Target, the type II restriction enzyme NspV: TILTIEALRTEAAIFSAAESIHPEPLLYGVTDGKAVGTYIEQKFRLYLKEHYEFVQGNSASGIDFPGLLVDVKVTSIRQPQSSCPFKSARQKIFGLGYSLLIFVYDKIDNSTNRTATLNILHTIYVSAERTADFQMTRGIRNILANEGNKDDLIAFMSDRNLPVDEIEAGNVADEILRNPPMQGFLTISNALQWRLQYGRVIERAGQEDGILTVYRNNP

Starting antibody Fv, with heavy (H:) and light (L:) chains each numbered sequentially: VH: QVQLVESGGGVVQPGRSLRLSCTASGFTFSDYAMHWVRQAPAKGLEWVAVIWYDGSNKYYADSVKGRFTFSRDNSQDTLYLQLNSLRPEDTAVYYCARHPLYSGSKYGAFDIWGQGTMVTVSS VL: AIRMTQSPSSFSASTGDRVTITCRASQDISSYVAWYQQKSGKAPKFLIYAASTLQSGVPSRFSGSGSGTDFTLTINSLQSEDFATYYCQQYYSTPYTFGQGTRVEIT

Predicted starting complex, target first:
């Protein structure tokens, strides 16, 4: 069966429920969030391979499901964030260029039993147009709502330290005027790689178009 | 035709070292965690070690911790077990075993085993 | 480590017999038990996981049951190819541990 986004979301919910009660003895004592994330991503891909056909990506150079333009992120509820490669400053305004499927876990080690439980508290699908930065898009949309011009947009981008030169800033401002961005819901920090913070999408899942609750643990 | 083939066993004196290998074929090796399990002559099975699919994390039985080192080379579909400071109680057939990486209740059992390689530690 | 205790250690039986092997864990391990068959000079063969689910290709005369601490492997109507040693294994936590084995012998 060829994997669709609808099937991906359905299977992610089933996987999340099963993983939430399954002991993970191989995760006992693992403190590196990247290692936990990669472990669960691999397990999820193998879960899907039993019944679905899809193009696989790799975590170092691409997104996990390039045929669907979806990337999988696995993050702790205690600090729900991850990184992705910097491609363009435009991503803070127009989005990452792909959708996100986010597994948010709470990992509990039991030293007496020498095992771990990786409780998936939330699984969230964020459509590509909602992956832009919240503060950047809110500010830009306010400027447009108050009939601001190209110079106002350039000044705002400069004030927020968007990593663009003067020529690029002008081009981005022209693009904003032609095609106003949607409100984004990530927090995206400037760095050599983007740091994506998911607190807002966790809070708003199921309440915003393009931010879908795929799974939620009912404790 | 999933297959695991162990090699490198032999007869050695106490305190010496051996290096065991396990070559995989017929499946995508880098998708799986892998294990070593041993069986002393006319005795039961004893789990020895596990290594993650990418080699980044490892767990060892207390009886071998600090003496054995597990590694893998995913470019050659091969596992290695370095056996140092060998003792007579390490005498066993050593099996490599595949960890099925499914969600749910199958996770942690060993679905594919090699035929084993014999290690004898005696003077 | 979680200790797995099998009983009996050996059992003599004839073709057609119903054979029951038990395995007791030293703590609650839910249903994270596997069963293996090992014939002399051969590697173990995977039979059952999750205490009761048969691996693909395993004859339906094999069954498993139990949860918590007490687990059972049953061979209903023993066949000539079933004379072997059987092991239970917990995979609830590391170190993974096996029972000491039960040898099923022909009378």
């Amino acid at each position: 069966t060829i994997l669709t986004i609808e099937a991906l979301r359905t299977e992610a919910a089933i996987f999340s429920a099963a993983e939430s009660i399954h002991p993970e003895p191989l995760l006992y004592g693992v403190t590196d969030g990247k290692a936990v994330g990669t472990y669960i991503e691999q397990k999820f891909r193998l879960y899907l391979k039993e019944h679905y056909e899809f193009v696989q990506g790799n975590s170092a150079s691409g997104i996990d499901f390039p045929g669907l333009l979806v990337d999988v992120k696995v993050t702790s509820i205690r600090q729900p964030q991850s990184s992705c490669p910097f491609k363009s400053a435009r991503q803070k305004i127009f989005g990452l260029g792909y959708s996100l499927l986010i597994f948010v876990y709470d990992k509990i080690d039991n030293s007496t039993n020498r095992t771990a439980t990786l409780n998936i508290l939330h699984t969230i699908y964020v459509s590509a147009e909602r992956t832009a930065d919240f503060q950047m898009t809110r500010g830009i949309r306010n400027i447009l709502a108050n009939e601001g011009n190209k110079d106002d947009l350039i000044a705002f981008m400069s004030d927020r330290n968007l990593p663009v030169d003067e020529i690029e800033a002008g081009n981005v401002a022209d693009e904003i005027l032609r095609n106003p961005p949607m409100q984004g819901f990530l927090t995206i920090s400037n760095a050599l790689q983007w740091r994506l913070q998911y607190g807002r999408v966790i809070e708003r899942a199921g309440q915003e178009d393009g931010i879908l609750t795929v799974y939620r643990n009912n404790p | 035709q999933v297959q695991l083939v162990e090699s490198g066993g032999g007869v050695v004196q106490p305190g010496r070292s051996l290096r065991l290998s396990c070559t995989a074929s017929g499946f995508t090796f880098s998708d799986y965690a892998m294990h070593w399990v041993r069986q002393a002559p006319a005795k039961g099975l004893e789990w020895v070690a596990v290594i993650w699919y990418d080699g980044s994390n490892k767990y060892y039985a207390d009886s071998v911790k600090g003496r054995f080192t597990f590694s893998r080379d995913n470019s050659q579909d091969t596992l290695y077990l370095q056996l140092n400071s060998l003792r007579p109680e390490d005498t066993a057939v050593y099996y490599c075993a595949r960890h099925p990486l499914y969600s749910g209740s199958k996770y942690g059992a060993f679905d594919i085993w090699g035929q084993g390689t014999m290690v004898t530690v005696s003077s | 480590a979680i200790r797995m205790t099998q009983s009996p250690s050996s059992f003599s039986a004839s073709t057609g017999d119903r054979v029951t092997i038990t395995c007791r864990a030293s703590q609650d391990i839910s249903s994270y038990v596997a069963w293996y068959q090992q014939k002399s000079g051969k590697a173990p063969k995977f039979l059952i996981y999750a205490a009761s689910t048969l691996q693909s290709g395993v004859p339906s005369r094999f069954s498993g049951s139990g949860s918590g601490t007490d687990f059972t492997l049953t061979i209903n109507s023993l066949q000539s190819e079933d004379f072997a040693t059987y092991y239970c294994q917990q995979y609830y936590s590391t170190p993974y541990t096996f029972g000491q084995g039960t040898r099923v012998e022909i009378t």

All structures and binding effects described here are computed predictions, not measurements.

## Mutant 1

Problem: What does H:Asn57Tyr do in CDR-H2?

Solution: It is expected to help slightly and becomes the working design. Asparagine only grazes target Leu26 and Val30, whereas the larger ring rests against Val30, a plausible hydrophobic gain.

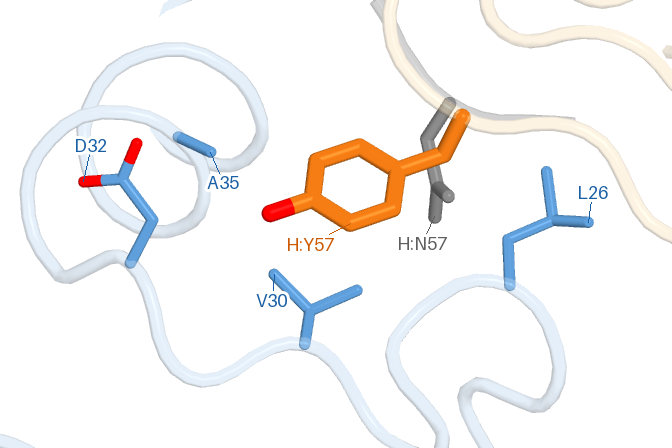
H:Asn57Tyr, with the old side chain gray, the new one orange, and target Leu26, Val30, Asp32 and Ala35 blue. Dashes in these pictures mark polar contacts in a single prediction; some don't hold up in repeat predictions, and the text doesn't count them.

## Mutant 2

Problem: How does H:Tyr57Ile compare?

Solution: Predicted binding is essentially unchanged, and tyrosine stays. Isoleucine also meets target Val30, so this contact seems not to need a ring.

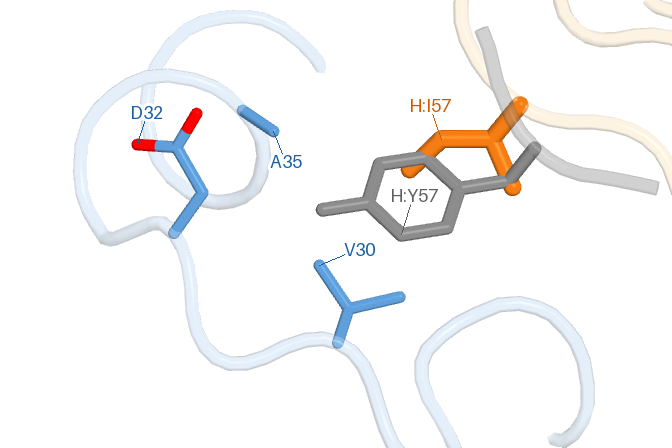
H:Tyr57Ile beside target Val30, Asp32 and Ala35.

## Mutant 3

Problem: What follows from H:Ala33Trp + H:Tyr57Asn?

Solution: The pair performs about equally in silico and is not kept. In CDR-H1, alanine skims target Leu26, while tryptophan contacts Leu26, Tyr39 and Gln42. Losses may offset this: H:Trp52 leaves Leu26, and position 57 leaves Val30.

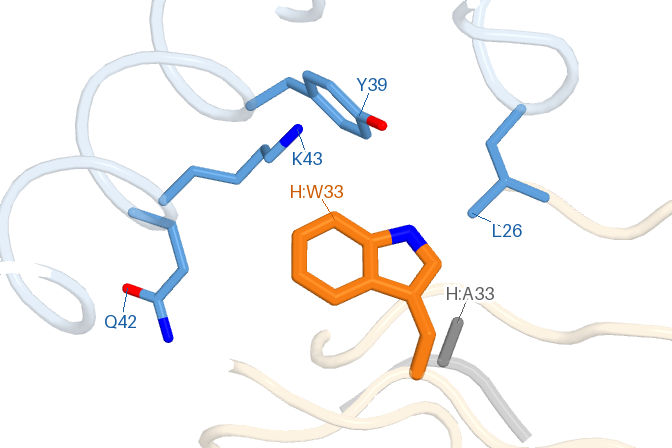
H:Ala33Trp among target Leu26, Tyr39, Gln42 and Lys43.

## Mutant 4

Problem: How does H:Ser56Asp + H:Tyr57Asn fare?

Solution: The calculation strongly disfavors it and finds no reliable binding mode. Asn57 is tolerated in the starting design, implicating aspartate. Ser56 has no lasting contact, but a negative charge here might repel target Asp32.

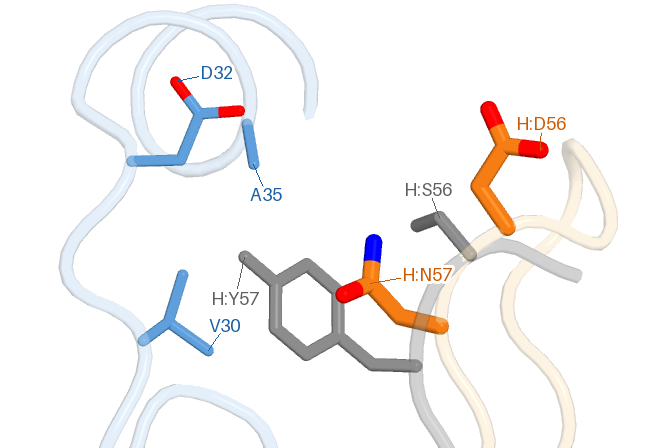
H:Ser56Asp + H:Tyr57Asn with target Val30, Asp32 and Ala35.

## Mutant 5

Problem: What about H:Tyr57Thr?

Solution: It is expected to reduce affinity. Smaller and more polar than isoleucine, threonine hardly reaches target Val30, probably giving up the cover that tyrosine provides.

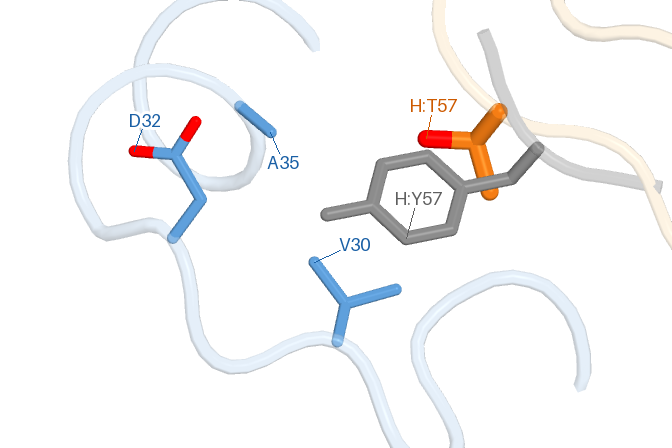
H:Tyr57Thr near target Val30, Asp32 and Ala35.

## Mutant 6

Problem: What is the effect of H:Tyr53Val + H:Leu101Glu?

Solution: Predicted binding is greatly reduced, and the pose is uncertain. Tyr53 in CDR-H2 lies against target Thr38, Tyr39 and Gln42, and Leu101 in CDR-H3 against Tyr39. Removing the ring, burying a charge, or both could be responsible.

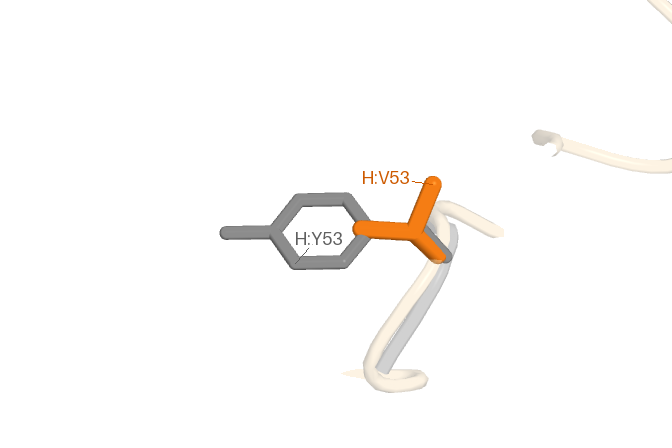
H:Tyr53Val with the old binder overlaid on the new pose and no target residue close enough to draw.

## Mutant 7

Problem: Does H:Tyr57Asn + L:Tyr96Trp alter the prediction?

Solution: It outperforms in silico and becomes the working design. In CDR-L3, tryptophan keeps tyrosine's contact with target Pro25 and adds Leu26, while L:Thr94 also meets Pro25. Position 57 merely reverts, losing its Val30 contact, so the gain traces to tryptophan, probably through its broader nonpolar face.

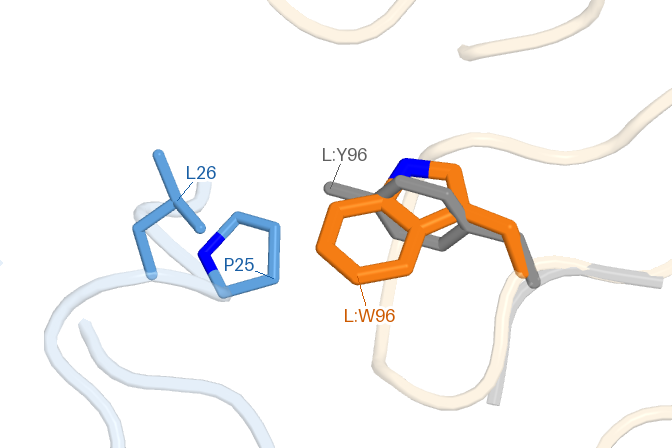
L:Tyr96Trp beside target Pro25 and Leu26.

## Mutant 8

Problem: What happens with H:Ser103Thr + L:Trp96Tyr?

Solution: The pair is expected to hurt. In CDR-H3, threonine brushes target His22, where serine has no stable partner. Position 96 loses Leu26 and L:Thr94 loses Pro25, so the reversion alone may explain the decline.

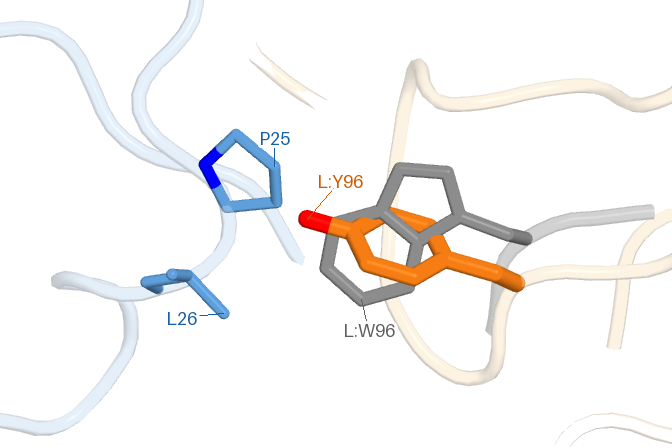
L:Trp96Tyr beside target Pro25 and Leu26.

## Mutant 9

Problem: How does H:Leu101Ile + L:Trp96Tyr compare?

Solution: It underperforms badly in silico. Leucine sits against target Leu46, while isoleucine only skims Gln42, Lys43 and Leu46. The previous mutant shares the reversion but falls less, suggesting that branching near the backbone fits poorly at 101.

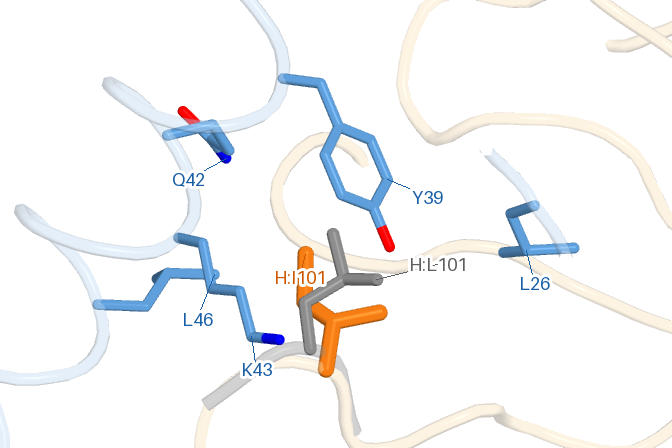
H:Leu101Ile with target Tyr39, Gln42, Lys43 and Leu46.

## Mutant 10

Problem: What comes of H:Ala33Tyr + H:Trp52Ser + L:Trp96Tyr?

Solution: Predicted binding drops sharply, with no dependable pose. Trp52 in CDR-H2 hydrogen-bonds to the target Leu26 backbone and nestles among Leu26, Leu27, Val30 and Tyr39. Serine probably leaves a cavity, although its effect is not isolated.

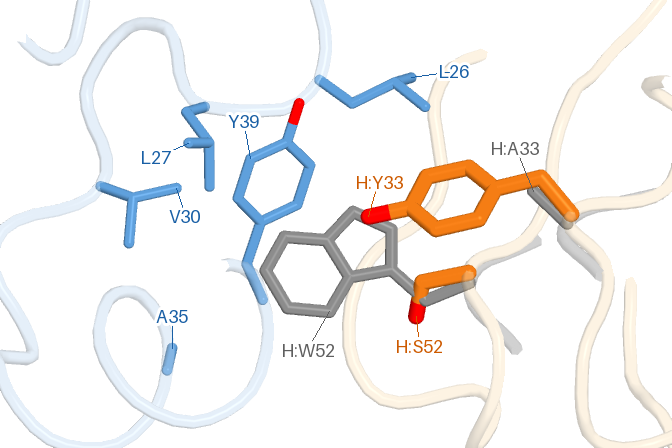
H:Ala33Tyr + H:Trp52Ser with target Leu26, Leu27, Val30 and Tyr39.

## Mutant 11

Problem: And H:Trp52Phe + L:Trp96Tyr?

Solution: This is strongly disfavored by the calculation, which cannot place the antibody reliably. Earlier designs tolerate Tyr96, pointing to position 52. Phenylalanine is aromatic but lacks tryptophan's size and its NH donor for the target Leu26 backbone.

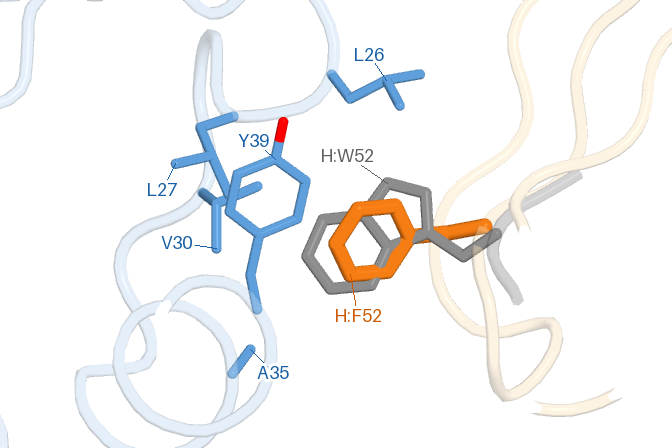
H:Trp52Phe among target Leu26, Leu27, Val30 and Tyr39.

## Mutant 12

Problem: What does H:Ala33Tyr + H:Asn57Ile + H:Gly108Asp + L:Ser30Arg + L:Trp96Phe do?

Solution: The set is expected to enhance affinity and becomes the working design. Tyr33 engages target Leu26 more fully, Ile57 gains Val30, and Phe96 retains Pro25 and Leu26. Arg30 in CDR-L1 grazes Pro23, while Asp108 in CDR-H3 has no consistent target contact. Added nonpolar coverage may contribute, but no single change can be credited.

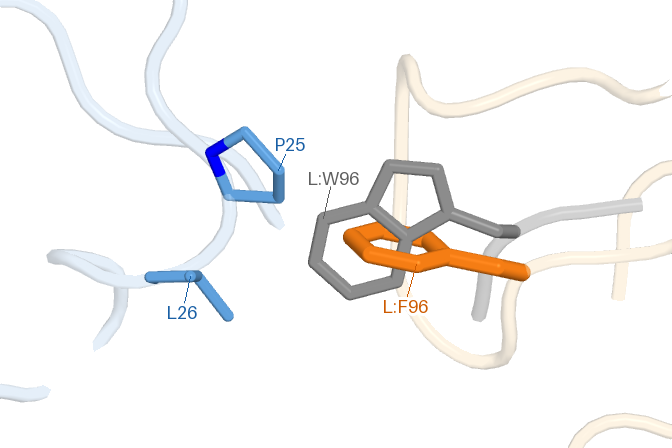
L:Trp96Phe beside target Pro25 and Leu26.

## Mutant 13

Problem: How does H:Tyr33Phe + H:Ser103Leu + H:Asp108Gly fare?

Solution: Predicted binding stays about level, and the working design stands. Serine only brushes target Lys43, whereas leucine reaches Phe15, Ala18 and Tyr47. Phe33 adds target Tyr39, but H:Trp52 loses its packing against Leu26, so gains and losses may cancel.

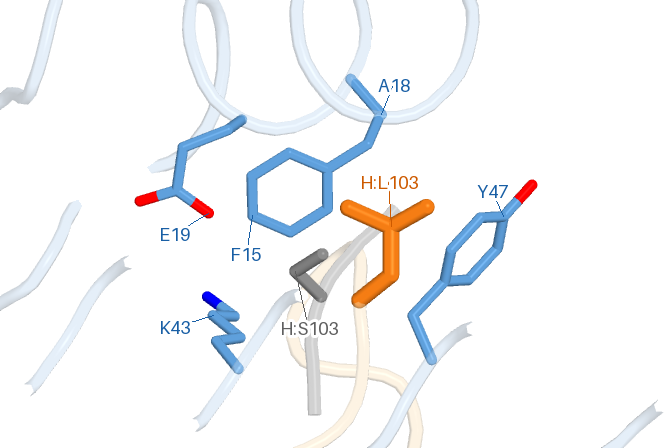
H:Ser103Leu near target Phe15, Ala18, Lys43 and Tyr47.

## Mutant 14

Problem: What about H:Tyr33Phe + H:Asp108Gly alone?

Solution: Predicted binding is reduced. Phe33 again adds target Tyr39, but H:Trp52 loses Leu26 packing and L:Thr94 loses a hydrogen bond to Arg114. Neither residue at 108 steadily touches the target, leaving its role unexplained. The previous mutant differs only by Leu103, which apparently compensates there.

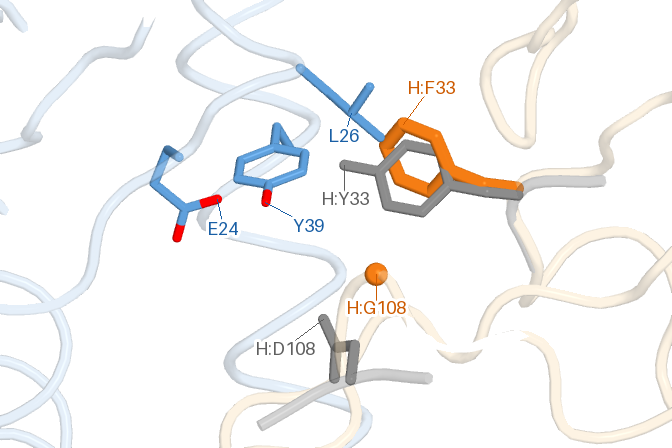
H:Tyr33Phe + H:Asp108Gly with target Glu24, Leu26 and Tyr39.

## Mutant 15

Problem: What follows from H:Tyr53Leu + H:Tyr102Glu?

Solution: It is expected to hurt greatly, and no trustworthy pose emerges. Tyr53 contacts target Thr38 and Gln42 and bonds to the Tyr39 backbone; Tyr102 in CDR-H3 contacts target Leu46 and bonds to Glu50. Leucine's side chain cannot hydrogen-bond, and glutamate may repel Glu50. Either could matter.

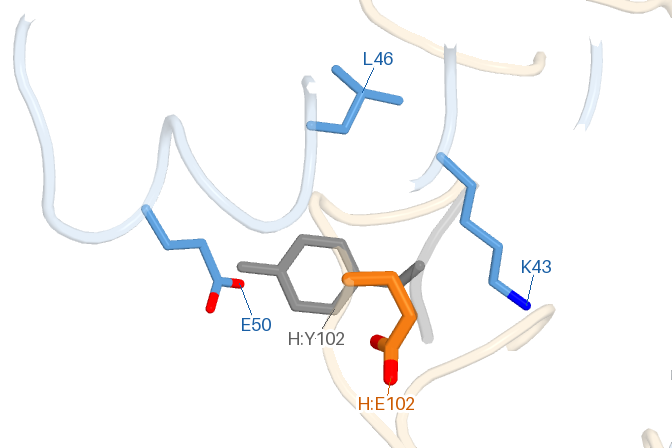
H:Tyr102Glu with target Lys43, Leu46 and Glu50.

## Mutant 16

Problem: Does H:Tyr33Phe + H:Ser105Pro alter the prediction?

Solution: The calculation is roughly neutral, and neither change is kept. Phe33 adds target Tyr39 while H:Trp52 loses its hold on Leu26. In CDR-H3, proline newly grazes target His22 and H:Asp108 hydrogen-bonds to it, possibly balancing that loss.

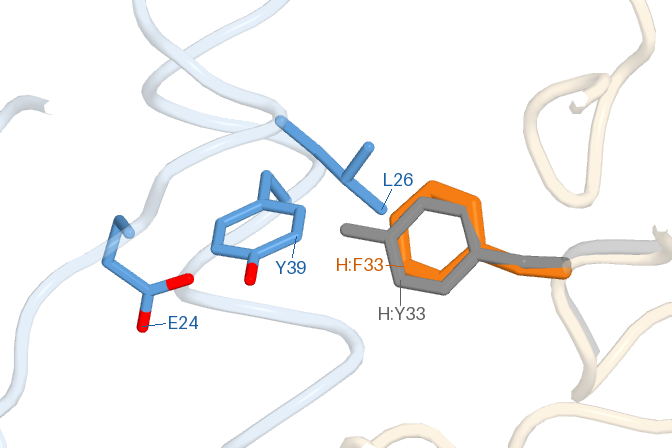
H:Tyr33Phe near target Glu24, Leu26 and Tyr39.

## Mutant 17

Problem: What is the effect of H:Tyr102Arg?

Solution: Predicted binding is improved, making this the working design. Tyrosine's packing against target Leu46 and Glu50, and its hydrogen bond, give way to a salt bridge with Glu50. Charge pairing probably drives the gain, though H:Ser103 also picks up target Tyr47.

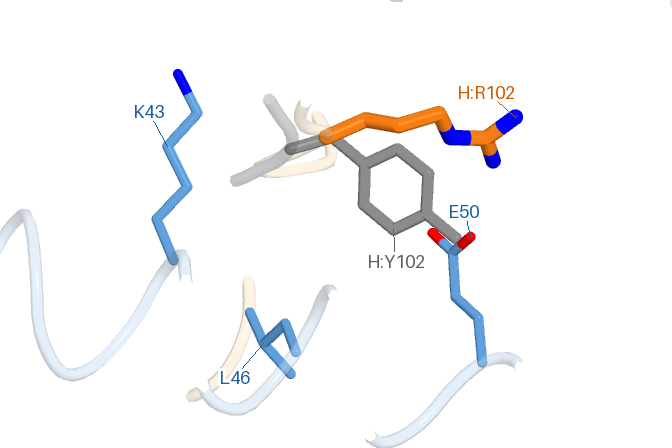
H:Tyr102Arg with target Lys43, Leu46 and Glu50.

## Mutant 18

Problem: How does H:Val50Met + H:Leu101Thr + L:Ser93Arg compare?

Solution: It underperforms severely in silico, with no credible pose. Val50 in CDR-H2 contacts target Leu26, Leu101 contacts Gln42 and Leu46, and Ser93 in CDR-L3 bonds to the Asn113 backbone. Crowding at 50 or 93 and lost packing at 101 are plausible but inseparable causes.

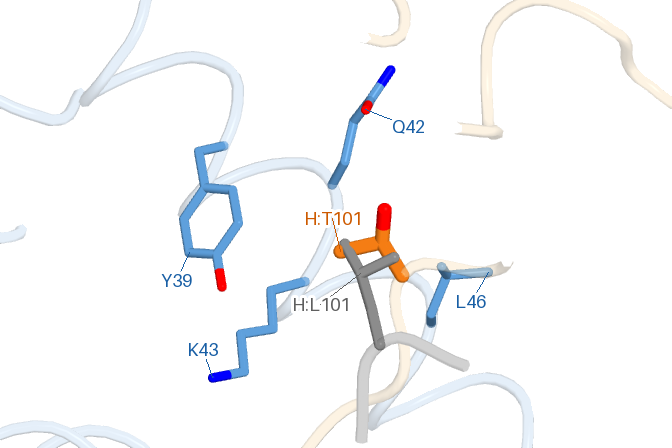
H:Leu101Thr among target Tyr39, Gln42, Lys43 and Leu46.

## What the predictions favor

Mutant 17 is the best design overall, far outperforming the start in silico. It carries H:Ala33Tyr + H:Asn57Ile + H:Tyr102Arg + H:Gly108Asp + L:Ser30Arg + L:Tyr96Phe.

Its sequence: VH: QVQLVESGGGVVQPGRSLRLSCTASGFTFSDYYMHWVRQAPAKGLEWVAVIWYDGSIKYYADSVKGRFTFSRDNSQDTLYLQLNSLRPEDTAVYYCARHPLRSGSKYDAFDIWGQGTMVTVSS VL: AIRMTQSPSSFSASTGDRVTITCRASQDIRSYVAWYQQKSGKAPKFLIYAASTLQSGVPSRFSGSGSGTDFTLTINSLQSEDFATYYCQQYYSTPFTFGQGTRVEIT

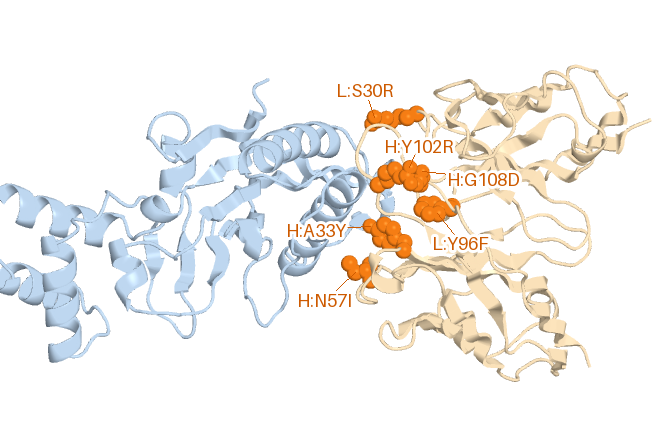
The final complex, with the target pale blue, the binder pale orange, and side chains that differ from the start as orange spheres.

The predictions favor nonpolar cover over target Pro25, Leu26 and Val30: tryptophan at H:52, tyrosine or isoleucine at H:57, and tryptophan at L:96, or phenylalanine within the final combination. H:Tyr33, H:Val50 and H:Tyr59 also surround Leu26.

Along the target helix from Thr38 to Glu50, they favor tyrosine at H:53, leucine at H:101 and arginine at H:102, with hints that leucine suits H:103. On the other side, L:Tyr92, L:Ser93 and L:Thr94 hold target Asn113 and Arg114 through hydrogen bonds.

They argue against shrinking H:Trp52, aspartate at H:56, threonine at H:57 and even a conservative swap at H:Leu101. Replacing H:Tyr53 with an aliphatic residue or putting an acid opposite target Glu50 also looks unfavorable, though that evidence comes only from combined changes.